# A nanobody against a nematode galectin

The starting design is a nanobody modelled against the strands and neighbouring loops of a Rhabditomorpha galectin, possibly a single domain of it. All structures and binding outcomes here are computed, with no experiment behind them.

Target: MREGAIKQHYKVNDEFDLRIRCFDDQFHIYVEHRLVAKFAHYVPMNNISHVYVNGDVMLYGVSWEGKFYSVPYAADIPGNFYSGRRLFVSGLVPKGAKQFTIDFYANAELACRIKAVFPTKKVLRTSRLNDRWGPEERLGVDQEFPFKRKQTFDLLIYCSENKFEMLVNDCPFASFDHRIPANQINKLSIEGDISLLGVHLK

Starting binder: EVQLVESGGGLVQAGGSLRLFCAASGFTVSDYLIAWLRQAPGKRREWVALIVSDGEIQYADSVKDRFTISRDNAKNTVSLQMNSLKPEDTAIYFCARTDSKTGLLWGQGTQVTVSS

Numbering is sequential along each chain, with no antibody scheme. The binder's CDR1 lies on target Lys163 and Glu165, CDR2 on Arg86, Tyr158 and Pro172, and CDR3 along the strand carrying Ser175. Framework Arg44 pairs with target Glu144.

Each candidate changes the parent, the best binder so far. The residues contacted belong to the target.

## The CDR loops and the strands beneath

Q: Tyr32 rests on Lys163, and Leu50 on Pro172. Does Tyr32Trp + Leu50Thr send predicted binding up, down or leave it flat?

A: Sharply up, making this the parent. Trp32 stays on Lys163, Thr50 only grazes Pro172, and binder Asp54 gains a salt bridge to Arg86. Less bulk at 50 may let CDR2 settle, though the two changes share the credit.

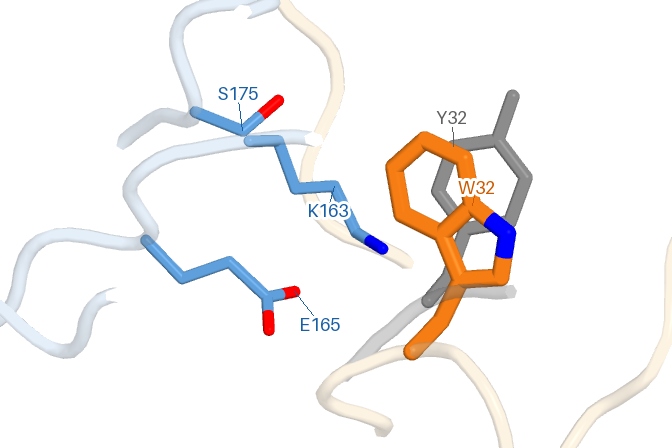
Tyr32Trp beside Lys163 and Glu165, with the old side chain gray, the new one orange and target residues blue. These views use one predicted model apiece and draw its polar contacts as dashes; a bond that most other predictions lack is treated as absent in the text.

Q: Thr50 brushes Leu167, Asp170 and Pro172; Ser100's backbone hydrogen-bonds to Arg125 and Ser175. Is Thr50Leu + Ser100Leu a predicted improvement or a liability?

A: A severe liability. No reliable binding position emerges, so contacts cannot explain it.

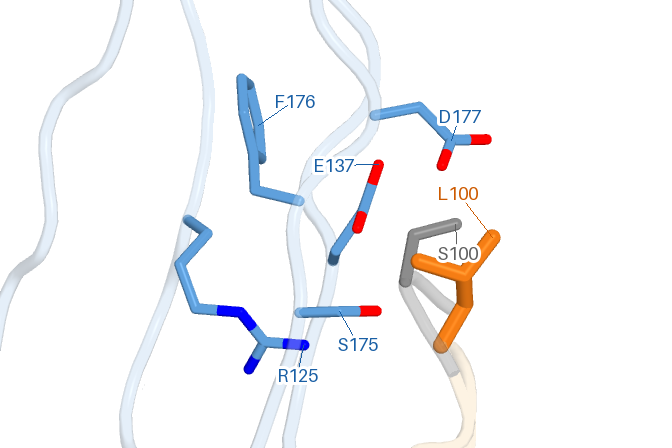
Ser100Leu with target Arg125, Ser175 and Asp177.

Q: Trp32 lies against Lys163, and Asp99 pairs backbones with Ser175. What would you expect Trp32Tyr + Asp99Ser to do to binding?

A: Probably strengthen it, and both changes carry forward. Those contacts persist, while binder Ser100 gains Phe176 and Asp177. Shedding a negative charge may suit this acidic neighbourhood.

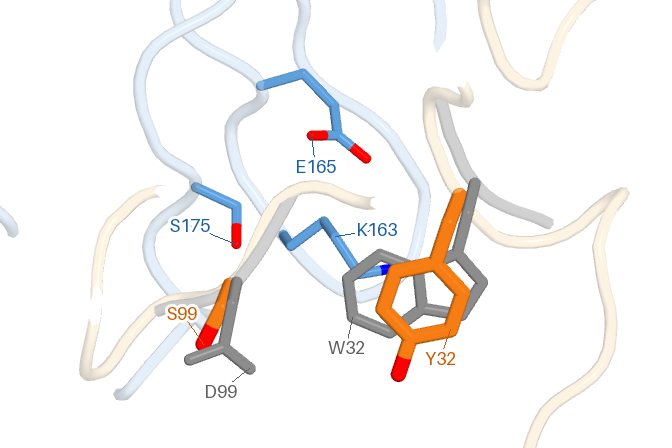
Trp32Tyr and Asp99Ser with target Lys163, Glu165 and Ser175.

Q: Thr50 sits lightly by Pro172. With Thr50Leu alone, is the binder predicted to lose grip?

A: Yes, badly. Leu50 presses on Pro172, but binder Asp54 stops packing on Tyr158. The larger side chain may hinder CDR2's fit.

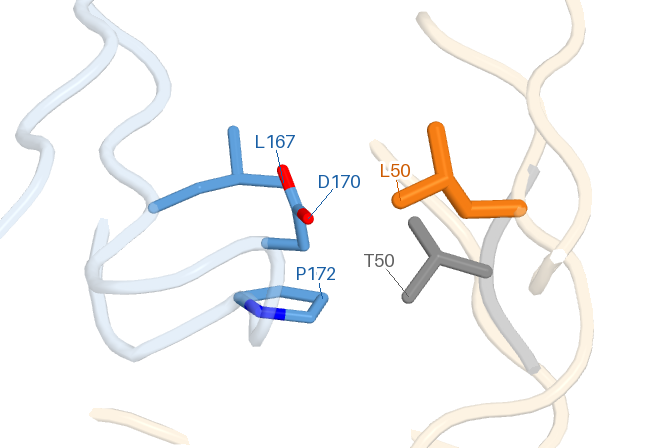
Thr50Leu with target Leu167, Asp170 and Pro172.

Q: Asp54 forms a salt bridge with Arg86 and leans on Tyr158. Is Asp54Gly's predicted effect on affinity positive, negative or null?

A: Strongly negative. Gly54 hardly reaches Tyr158, and binder Thr98 loses Glu165. Removing the charge pair and loosening the loop probably both cost.

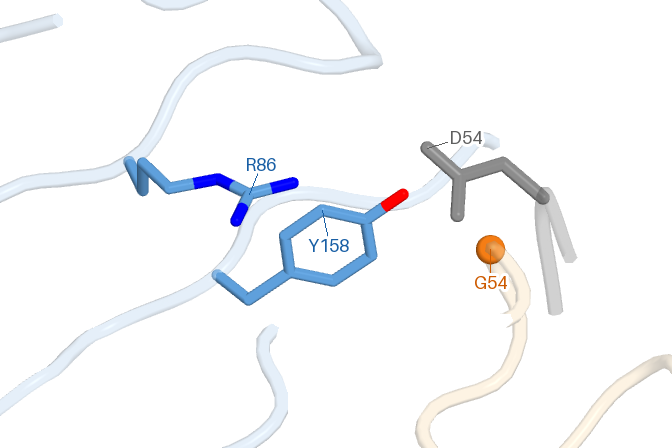
Asp54Gly with target Arg86 and Tyr158.

Q: Glu56 pairs with Arg86; Thr98 hydrogen-bonds to Glu165. Up, down or flat for modelled binding with Glu56Trp + Thr98Tyr?

A: Far down. Trp56 covers Arg86, Leu156 and Tyr158, and Tyr98 reaches Gln143 and Phe173, but both polar links vanish. The binder shifts, perhaps to accommodate the rings, and Arg44 loses target Glu144.

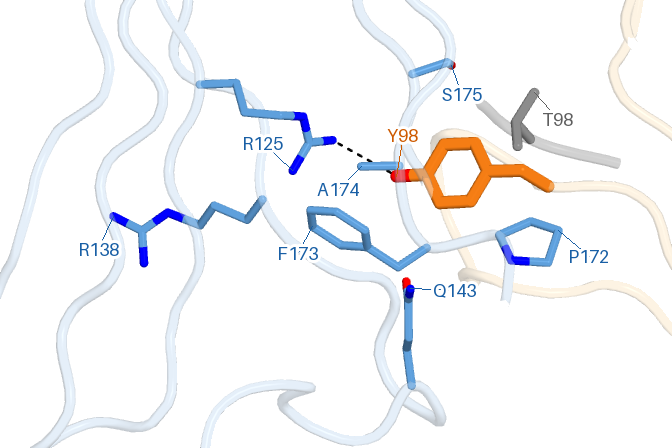
Thr98Tyr with target Gln143, Phe173, Ala174 and Ser175.

Q: Leu33 nestles against Glu165, Leu167 and Pro172; Gly103 skims Gln143 and Phe173, among others. Should Leu33Tyr + Gly103Ile help or harm predicted binding?

A: It harms it greatly, leaving no trustworthy docking. Either site may lack room for a larger side chain.

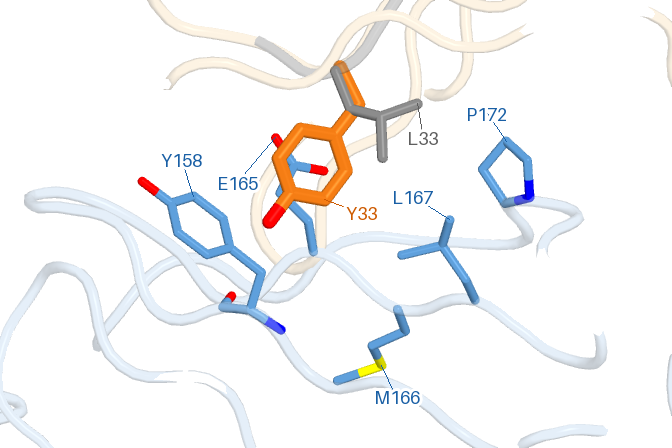
Leu33Tyr, overlaid on the parent's pose, with target Glu165, Leu167 and Pro172.

## Around Arg86, Tyr158 and Ser175

Q: Glu56 forms a salt bridge with Arg86, and Ser99 pairs backbones with Ser175. How would you expect Glu56Asn + Ser99Asp to affect binding strength?

A: Probably weaken it. Asp99 keeps the backbone bond, but neutral Asn56 scarcely meets Arg86. The lost salt bridge or the restored charge at 99 could be responsible.

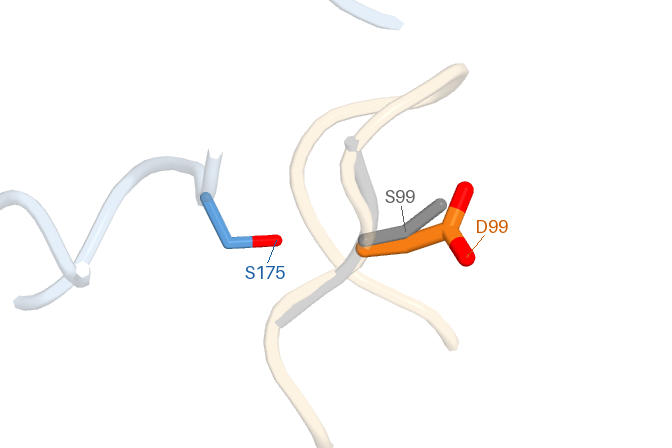
Ser99Asp with target Ser175.

Q: Val52 touches Tyr158. Would Val52Phe loosen the modelled grip?

A: No, it tightens, and this becomes the parent. Phe52 spans Leu156, Tyr158 and Leu167, while binder Ser53 and Asp54 gain hydrogen bonds to Tyr158. The ring appears to cover a hydrophobic patch that valine only partly reaches.

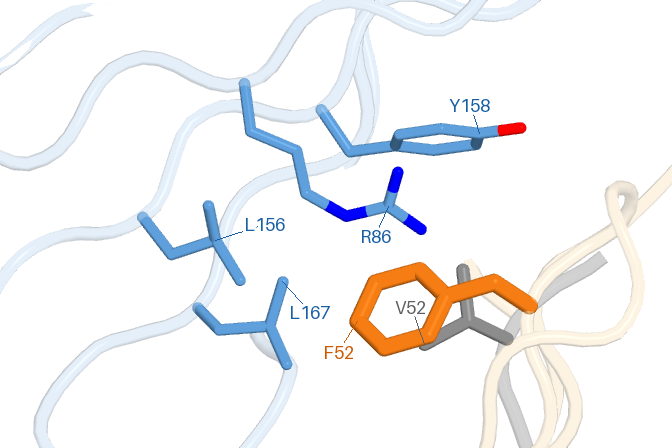
Val52Phe with target Leu156, Tyr158 and Leu167.

Q: Thr50 grazes Asp170 and Pro172; Ser99 holds Ser175's backbone. Is the computed effect of Thr50Ile + Ser99Arg positive, negative or null?

A: Heavily negative. Arg99 keeps its bond and Ile50 packs on Pro172, but binder Ala35 loses that proline, and CDR3 loses hydrogen bonds to Gly140 and Gln143. Crowding at 50 is plausible, though arginine may contribute.

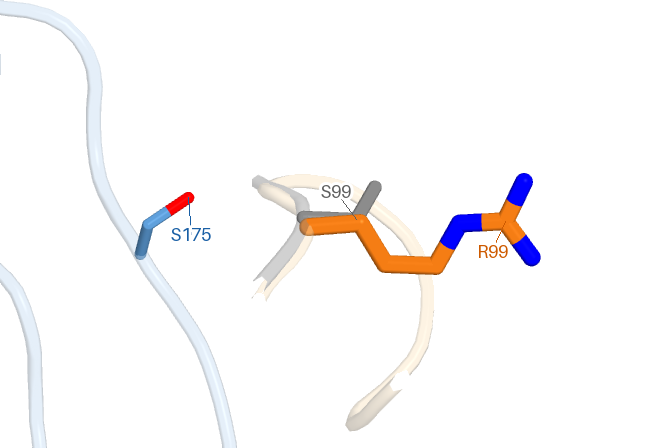
Ser99Arg with target Ser175.

Q: Ser99 meets Ser175 through its backbone. With Ser99Thr, is predicted binding up, down or flat?

A: Essentially flat, so the parent stays. Thr99 keeps the pairing and adds a backbone hydrogen bond to Ser175. The extra methyl seems tolerated.

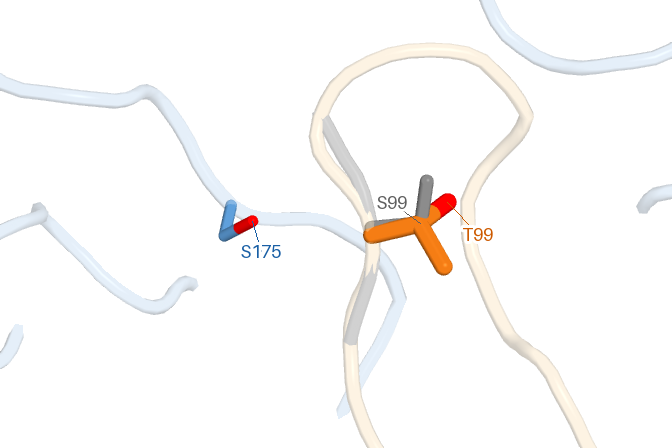
Ser99Thr with target Ser175.

Q: Ser99 and Ser100 both hydrogen-bond to Ser175, and Ser100 also to Arg125. Is Ser99Ala + Ser100Tyr a modelled gain or a liability?

A: A liability. Ala99 still bonds to Ser175, though no longer backbone to backbone. Tyr100 rests on Asp177 without serine's hydrogen bonds, apparently a poor trade.

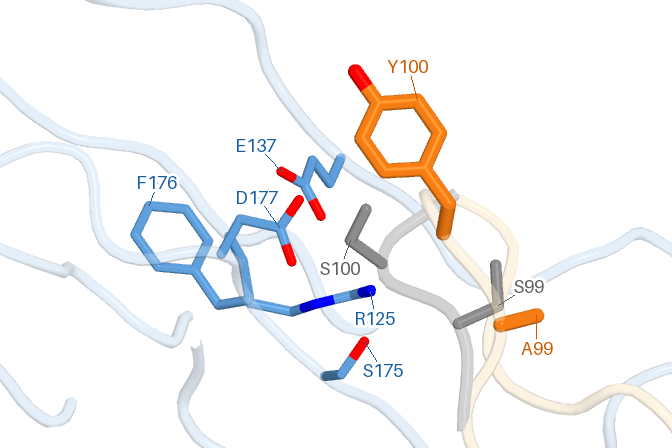
Ser99Ala and Ser100Tyr with target Arg125, Ser175 and Asp177.

Q: Ser53 hydrogen-bonds to Tyr158, and Ser99 to Ser175. What do you expect of binding with Ser53Ile + Ser99Phe?

A: It probably weakens greatly. Phe99 keeps the backbone pairing, Ile53 merely packs on Tyr158, and binder Phe52 loses Leu167. A disturbed CDR2 may be the cause, but neither change is isolated.

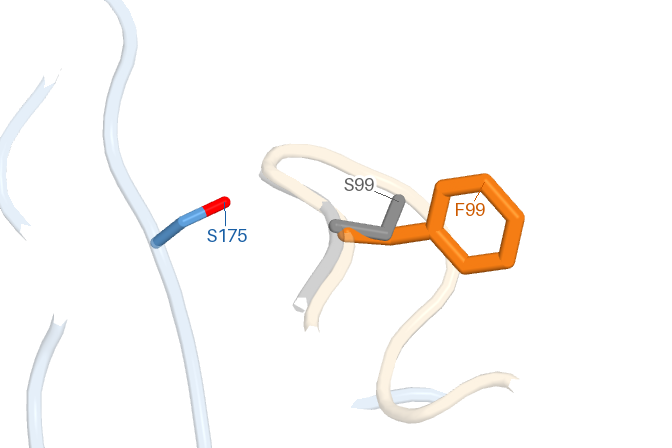
Ser99Phe with target Ser175.

## The Pro172 patch and its flanks

Q: Thr50 brushes Pro172; Glu56 lies against Arg86 in a salt bridge. Would Thr50Leu + Glu56Thr lose grip in the model?

A: Yes, it loosens. Thr56 offers Arg86 only a hydrogen bond. Leu50 packs on Pro172 while binder Ala35 loses it, again suggesting crowding.

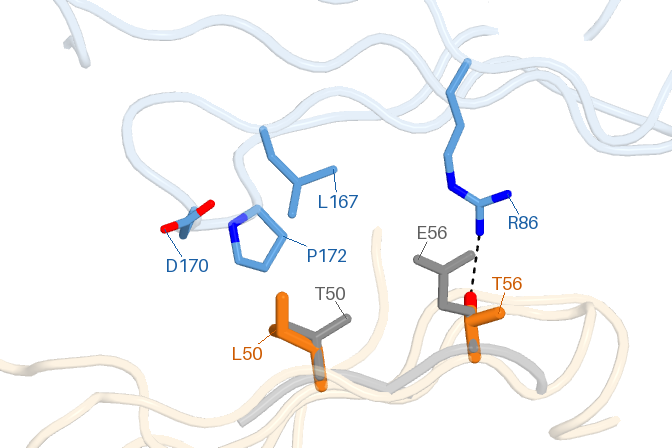
Thr50Leu and Glu56Thr with target Arg86 and Pro172.

Q: Asp54 engages Arg86 and Tyr158; Gly103 skims Gly140, Gln143 and Phe173. Is Asp54Ala + Gly103Val positive, negative or null for predicted affinity?

A: Strongly negative. The binder shifts, Ala54 only grazes Tyr158, and Val103 finds no lasting contact. The missing salt bridge fits the glycine result at 54, and valine may also push CDR3 away.

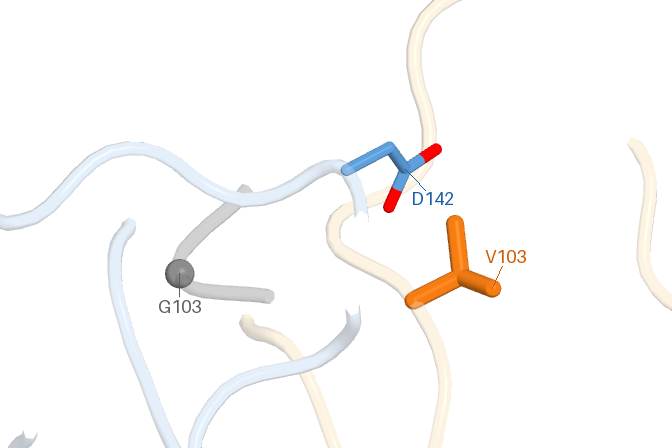
Gly103Val with target Asp142, the parent overlaid on the candidate's pose.

Q: Leu33 sits on Glu165, Leu167 and Pro172, and Asp54 pairs with Arg86. Up, down or flat for computed binding with Leu33Tyr + Asp54Lys?

A: Far down, with no dependable placement on the target. Lysine may repel Arg86, and tyrosine may crowd its site.

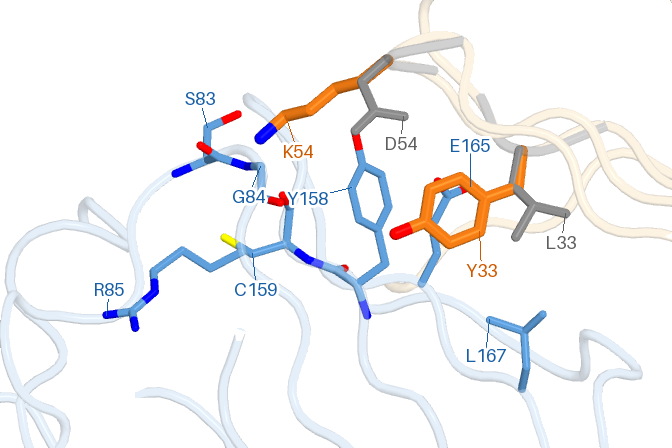
Leu33Tyr and Asp54Lys, overlaid on the parent's pose, with target Tyr158, Glu165 and Leu167.

## What this galectin asks of a binder

The best design carries Leu50Thr + Val52Phe + Asp99Ser, with Tyr32 restored. Its interface is confidently modelled, and it is predicted to bind far better than the start.

Final binder: EVQLVESGGGLVQAGGSLRLFCAASGFTVSDYLIAWLRQAPGKRREWVATIFSDGEIQYADSVKDRFTISRDNAKNTVSLQMNSLKPEDTAIYFCARTSSKTGLLWGQGTQVTVSS

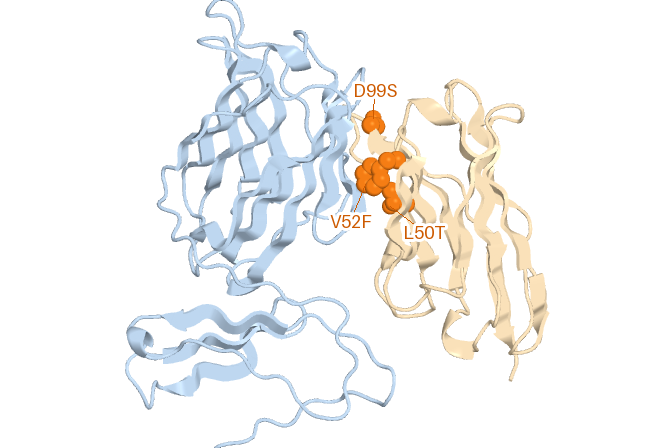
The final complex, target pale blue and binder pale orange, with side chains differing from the start as orange spheres.

The predictions favor three features in CDR2, each backed by a single change: small Thr50 beside target Pro172, aromatic Phe52 over Leu156, Tyr158 and Leu167, and acidic Asp54 facing Arg86. Binder Glu56 gives that arginine a second partner, and Ser53 hydrogen-bonds to Tyr158.

CDR3 binds largely through its backbone, along target Ser175, Gly140 and Gln143, and serine or threonine serves equally at 99. Paired changes suggest keeping binder Leu33 and Thr98 against Glu165, along with compact Ser100 and Gly103.

The predictions disfavor leucine at 50, stripping the acids that face Arg86, and bulky replacements that gain packing at the expense of hydrogen bonds or salt bridges.